# Designing a nanobody against a STAS/SEC14 domain-containing protein

The target is a STAS/SEC14 domain-containing protein from Gammaproteobacteria.

Target sequence: MEIHQISFAKISVLRKDLAEITVYNGADIDLNMVDEIHHYLSSIFSDSFSLLINKTNAYSTQLDALIQFGTLTAIDKIAIFAPNKLAKMSAEFSASIPSSTDLNIEVFTDRDEALAWLI

Starting nanobody, numbered sequentially along the chain: QVQLQESGGGLVQAGGSLRLSCAASAAISTFAILGWYRQAPGKERAAAAAAFANGNAVAADSVKGRFTISRDNAKNTVYLQMNSLKPEDTAVYYCAAFRRRTDPYWYWGQGTQVTVSS

Folding the sequences together gives this model.
């Protein structure tokens, strides 16, 4: 399992077409940060890929960043692992923006269910 | 080819209001995202407000409660109502549209200048 750390997140390569992103506590995700993640993942995956967003930490995401996730053609599916009620409510609101562009996004409270859905 | 044309910009005093309009050459109901972006001097272009095909509309935190995006599908027009304007709202405002991920092209207007004087 390959792990890459950047200033605002840990990126773990789980499969040839799947990465887990754990954003650090207190981050405010902007467009440049999404672009940085997208460029890194595009450099290691040859085709489309899926994401597991690990929402165990508290962070915020700007409107530009949410819109950009919904427009990226390289992303096949996004599972959001939200282990508590507050994280789940936040994740469902955030997911409603990129899902408007037909991006396949689902929120889970169990990480193993999220991983099973990403198969 | 979709064309977007903004209008309604201008000079306004702080605390004032403006309504921007964006006329589209194609049915706006066919776009997944309709948005207003702005670029202030020395800053990167950023989303101010967006409306989505699922009926949601969202404003950026910096303008939440002051700016409202709306649409008139019959007129193929997108609006931005800007209230309680501040000098920091001074920027070129762009209308933008994104059709869908299977046709992932952004259409942009030419921009309209909004200047808010103190």

Every structure here, and every gain, loss or tie, is computed rather than measured.

## Y105G

Problem: How does the starting binder fare with Y105G in CDR3?

Solution: The mutant scores below the parent sequence. Neither side chain holds a steady target contact, but binder A47 loses target L63, binder F52 loses target I67, and hydrogen bonds rearrange. Glycine may act indirectly by loosening the loop.

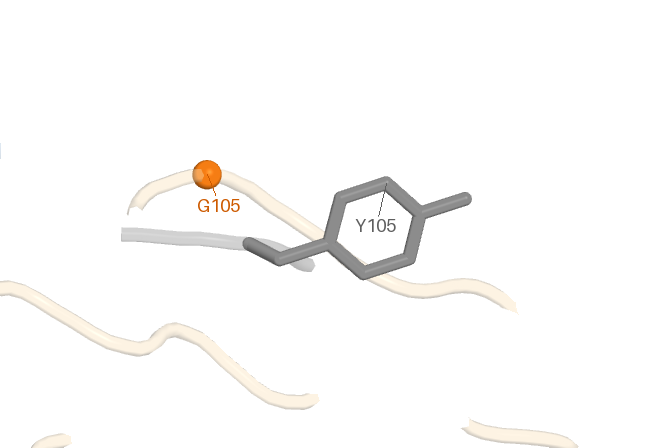
Y105G, with no target residue near enough to draw; close-ups show old side chains in gray, new ones in orange and target residues in blue. Throughout, dashed lines are the polar contacts of just the one model drawn; some don't hold up in repeat predictions, and the text doesn't count them.

## F52R

Problem: What does F52R do in CDR2?

Solution: It brings a large predicted loss. Binder F52 rests against target I67, I97 and S100, whereas the mutant cannot be placed reliably. A long, charged side chain probably suits this largely hydrophobic patch poorly.

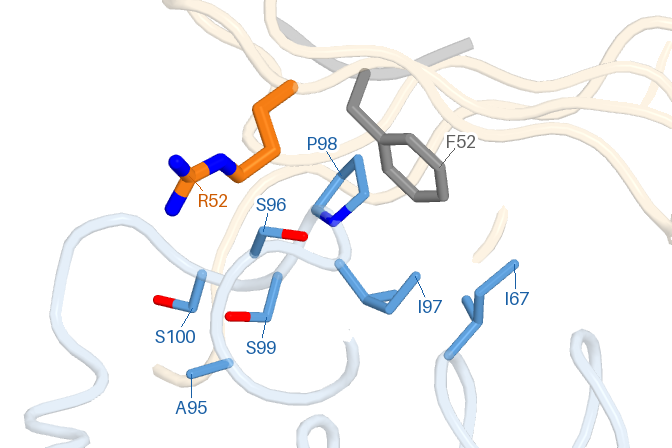
F52R with target I67 and A95 through S100.

## N54L, N56V, F98E and P104S

Problem: What follows from N54L and N56V in CDR2, with F98E and P104S in CDR3?

Solution: The mutant scores far below the parent sequence. Its placement is uncertain. Leucine cannot make binder N54's hydrogen bond to the target S96 backbone, and glutamate puts charge where binder F98 meets target T71 and T101, but no single mutation can be blamed.

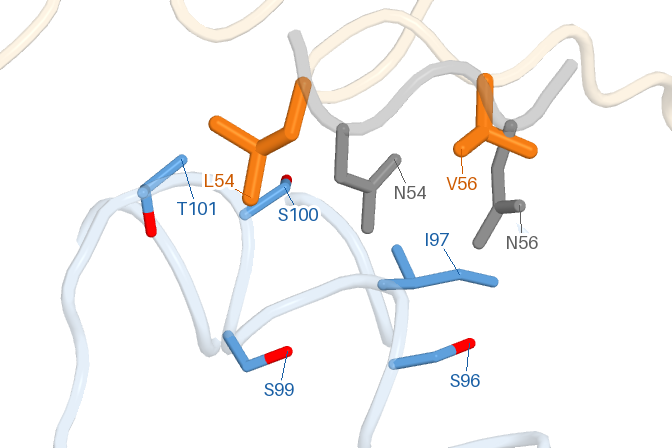
N54L and N56V overlaid on the parent pose, with target S96, I97, S100 and T101.

## F98H

Problem: How does F98H alone fare in CDR3?

Solution: It underperforms in silico. Histidine keeps target T71 but loses T101, and binder P104 loses target T73. The smaller, more polar ring seems to bridge the threonines less well.

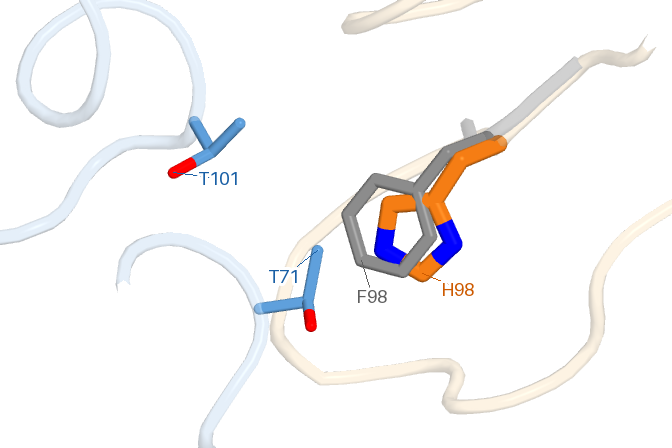
F98H with target T71 and T101.

## V58A

Problem: What happens with V58A in CDR2?

Solution: It gives a predicted gain and becomes the parent sequence. Valine lies against target L63 and I97, which alanine only grazes. Less contact does not itself explain a gain, though a smaller residue may ease crowding.

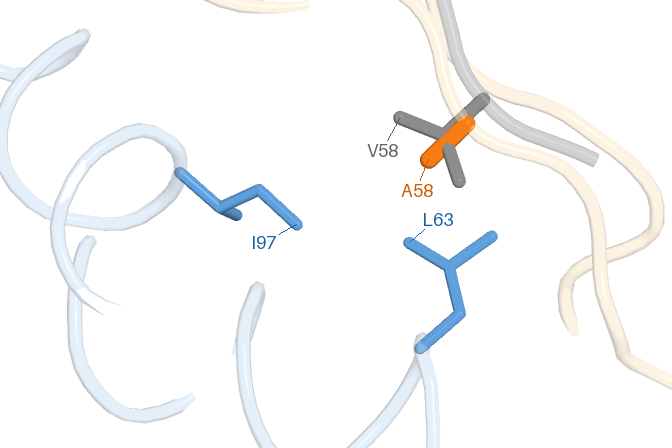
V58A with target L63 and I97.

## F52M, A53I, R101Q and P104L

Problem: What comes of F52M and A53I in CDR2, plus R101Q and P104L in CDR3?

Solution: The predicted loss is large. No dependable binding mode emerges. In the parent, binder R101 hydrogen-bonds to the backbone of target L72 and I75, and binder P104 touches target T73. Glutamine may not reach as far, but its effect is not isolated.

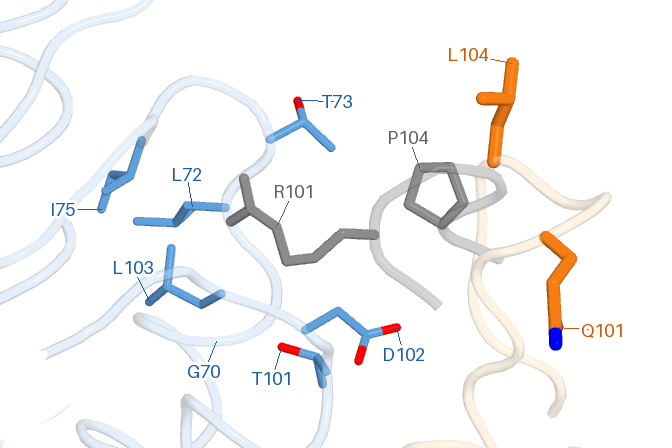
R101Q and P104L overlaid on the parent pose, with target L72, T73, I75 and T101.

## A57Q

Problem: What is the effect of A57Q in CDR2?

Solution: It scores about level with the parent sequence, which stays. Neither residue engages the target steadily.

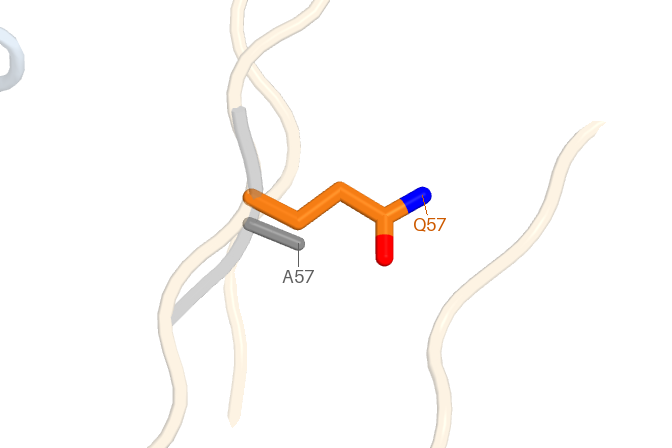
A57Q, with no target residue near enough to draw.

## A32L, I33V, F52M and F98W

Problem: How do A32L and I33V in CDR1 combine with F52M in CDR2 and F98W in CDR3?

Solution: Together they score below the parent sequence. Binder M52 and W98 keep their predecessors' contacts and L32 adds target D102. However, binder V33 only brushes target T101, and the A47 backbone loses its hydrogen bond to target D64. The combined changes may disturb the fit.

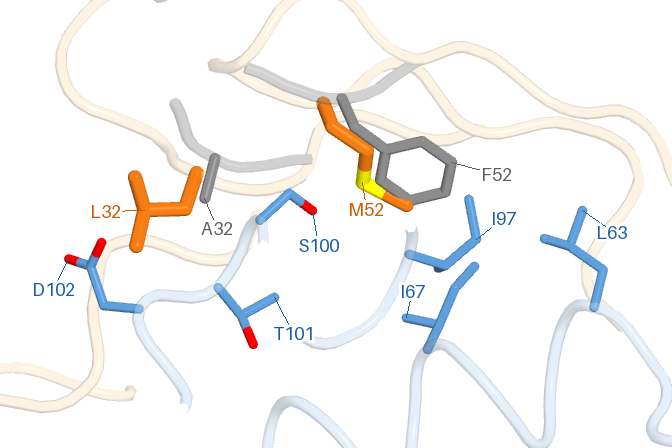
F52M and A32L with target I67, I97, S100, T101 and D102.

## I28V

Problem: What does I28V do in CDR1?

Solution: The predicted effect is neutral, and it is not kept. The methyl group removed belongs to a residue with no lasting target contact.

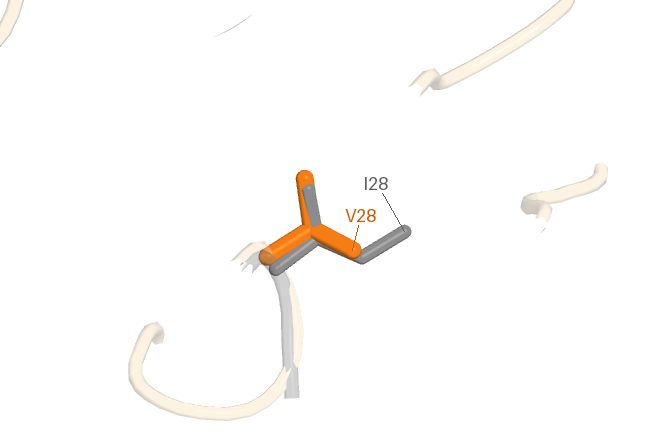
I28V, with no target residue near enough to draw.

## R101N

Problem: How does R101N fare in CDR3?

Solution: It underperforms badly in silico. Arginine lies against target G70, T101 and L103 and hydrogen-bonds to the L72 and I75 backbone. Asparagine merely skims target D102, so it is probably too short to reach those carbonyls.

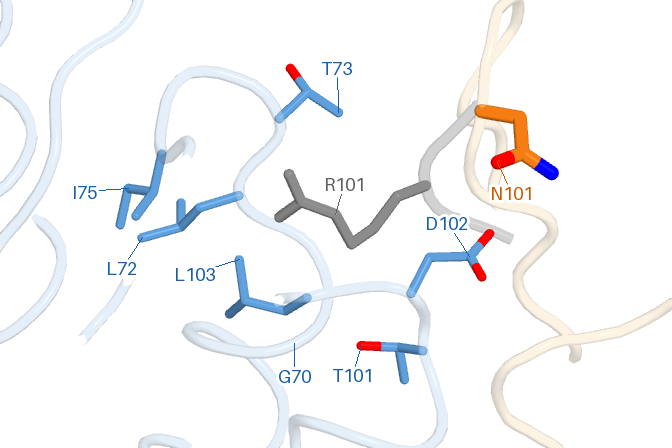
R101N with target G70, L72, I75 and T101 through L103.

## A32L, I33F, F52Y and R101S

Problem: What results from A32L and I33F in CDR1, F52Y in CDR2 and R101S in CDR3?

Solution: The mutant scores far below the parent sequence. Its position on the target is unresolved. Given R101N, losing arginine could suffice, though extra bulk beside target T101 may contribute.

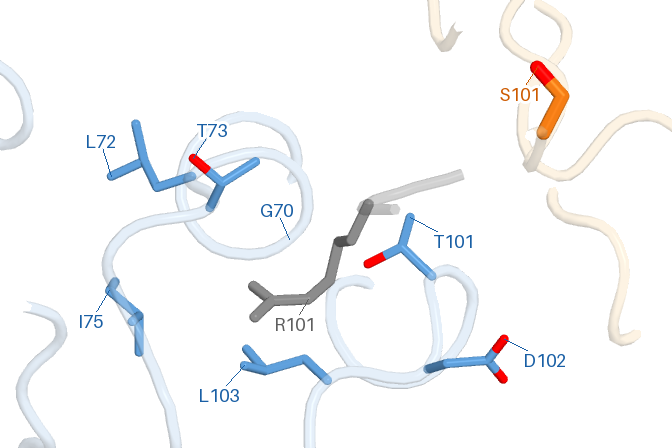
R101S overlaid on the parent pose, with target L72, I75, T101 and L103.

## R101D

Problem: What happens with R101D in CDR3?

Solution: A large predicted loss follows. Aspartate makes no steady contact, the binder shifts, and its A32 and I33 leave target T101. Binder R100 picks up hydrogen bonds to the target G70 and L72 backbone without making up the loss. A short acid cannot donate hydrogen bonds as arginine does.

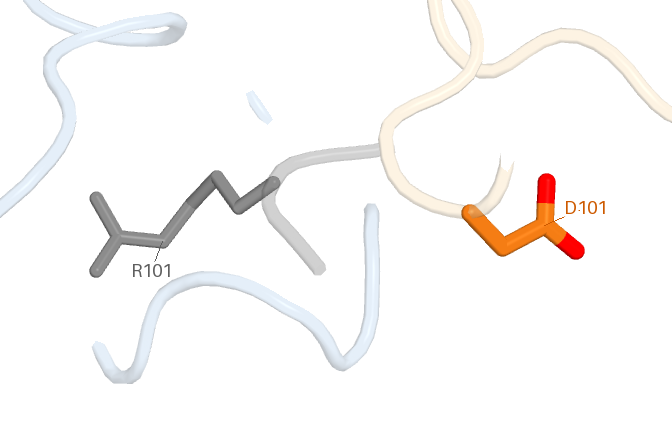
R101D, with the parent overlaid on the mutant's pose and no target residue near enough to draw.

## I33T, F52Y, A59I and P104Q

Problem: What comes of I33T in CDR1, F52Y and A59I in CDR2, and P104Q in CDR3?

Solution: The mutant underperforms by a wide margin in silico. It has no trustworthy placement. Polar groups replace nonpolar contacts with target T101, I67, I97 and T73, which may be costly, but the effects cannot be separated.

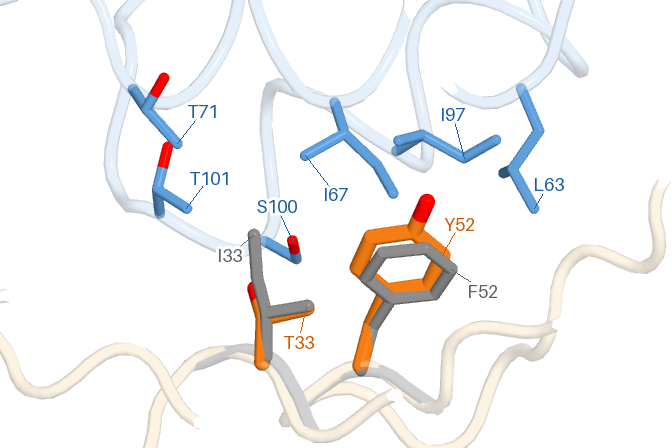
F52Y and I33T overlaid on the parent pose, with target I67, I97, S100 and T101.

## A50T

Problem: What does A50T do in CDR2?

Solution: It scores far below the parent sequence. Alanine lightly touches target L63 and I67, while the mutant finds no reliable fit. There may be too little room for a branched, polar side chain against this helix.

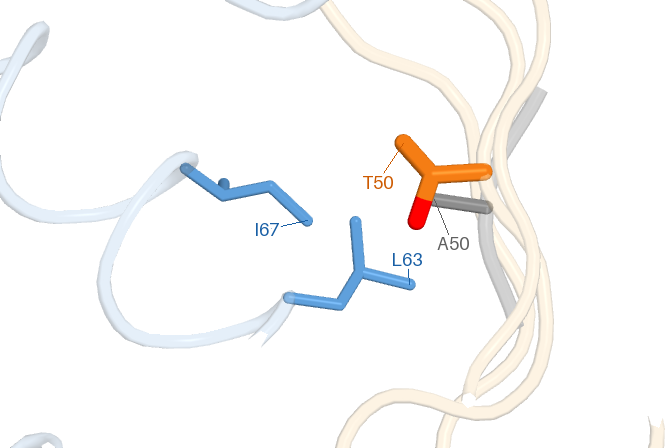
A50T with target L63 and I67.

## A59N

Problem: How does A59N fare in CDR2?

Solution: It roughly ties with the parent sequence and is set aside. Both residues only graze target L63, and a new contact between binder A47 and target D64 makes no evident difference.

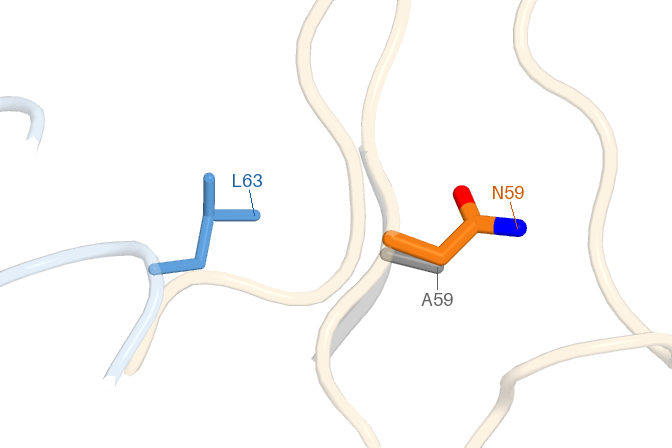
A59N with target L63.

## A57I

Problem: What is the effect of A57I in CDR2?

Solution: The prediction hardly moves, so the parent sequence stands. Like glutamine, isoleucine makes no steady target contact here.

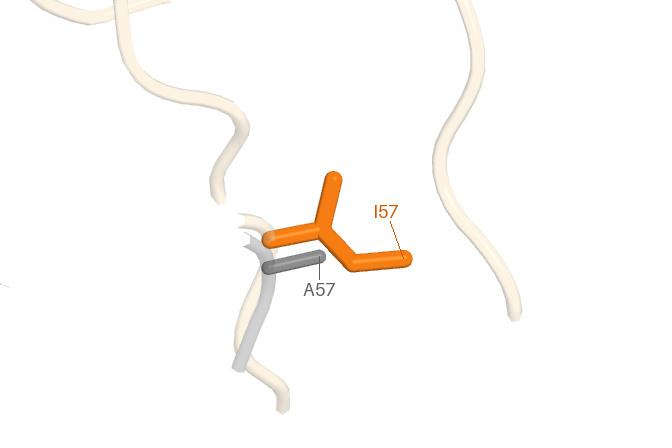
A57I, with no target residue near enough to draw.

## I28V, T30S, A53S and N56V

Problem: What follows from I28V and T30S in CDR1, with A53S and N56V in CDR2?

Solution: The mutant outperforms in silico and becomes the parent sequence. Binder S53 adds a hydrogen bond to the target S100 backbone, and V56 brushes target I97 as well as S96. Binder positions 28 and 30 remain off the interface. The new bond is a plausible cause, but A53S is not tested alone.

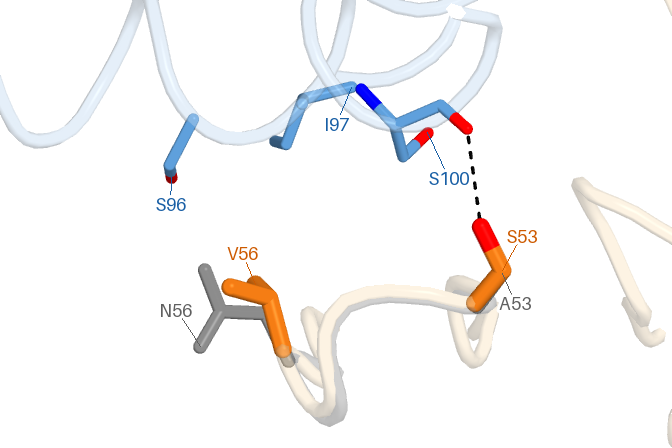
N56V and A53S with target S96, I97 and S100.

## F52G

Problem: What happens with F52G in CDR2?

Solution: It scores above the parent sequence and is carried forward. Glycine gives up the ring's contact with target I67 and only skims I97 and S100. Meanwhile, binder A50 settles against target I67, and V56 against S96. Removing bulk may let these neighbors sit closer.

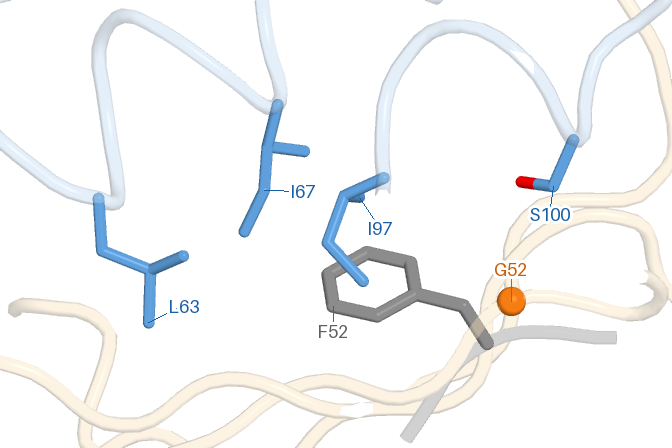
F52G with target L63, I67, I97 and S100.

## N54F

Problem: How does N54F fare in CDR2?

Solution: It causes a large predicted loss. Asparagine hydrogen-bonds to the target S96 backbone and rests against S100, whereas phenylalanine holds no steady contact. The site appears to need a compact hydrogen-bond donor.

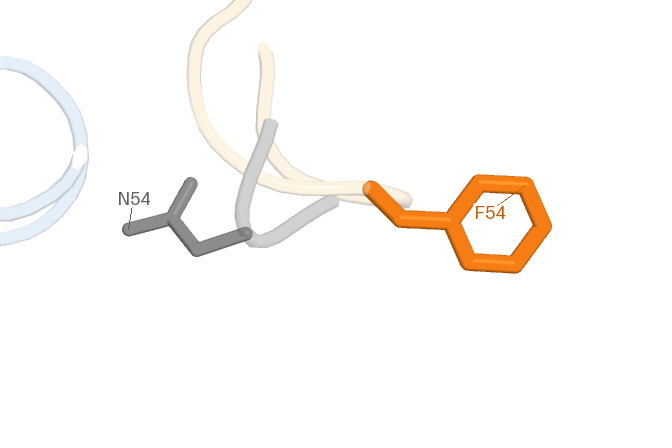
N54F, with the parent overlaid on the mutant's pose and no target residue near enough to draw.

## The final design

The best design carries I28V, T30S, F52G, A53S, N56V and V58A. It scores far above the starting nanobody, and its interface is predicted with confidence.

Final sequence: QVQLQESGGGLVQAGGSLRLSCAASAAVSSFAILGWYRQAPGKERAAAAAAGSNGVAAAADSVKGRFTISRDNAKNTVYLQMNSLKPEDTAVYYCAAFRRRTDPYWYWGQGTQVTVSS

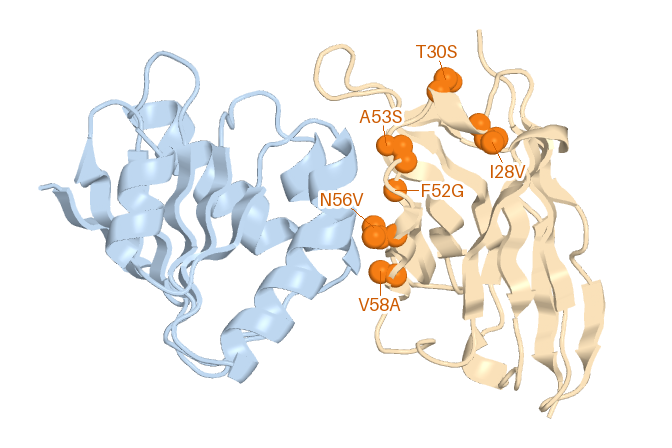
The whole final complex, with the target pale blue, the binder pale orange and side chains that differ from the start as orange spheres.

## What this target wants

In CDR3, the predictions favor arginine at binder position 101, long enough to hydrogen-bond to the backbone of target L72 and I75. They prefer phenylalanine to histidine at binder 98, against target T71 and T101. Binder P104 covers target T73, and W106 covers I67 and T71, though neither is tested alone. The same holds for binder A32 and I33 beside target T101, and framework A47 beside target L63 and D64.

In CDR2, the predictions favor small residues facing target L63, I67 and I97: alanine at binder 50 and 58, and glycine at 52. Compact hydrogen-bond donors, binder N54 and possibly S53, suit the backbone of target S96 and S100. Binder positions 28, 57 and 59 tolerate the substitutions tried.

The predictions argue against shortening binder R101, or placing threonine at 50, arginine at 52 or phenylalanine at 54. They also disfavor glycine at binder 105, even though that position makes no steady contact with the target.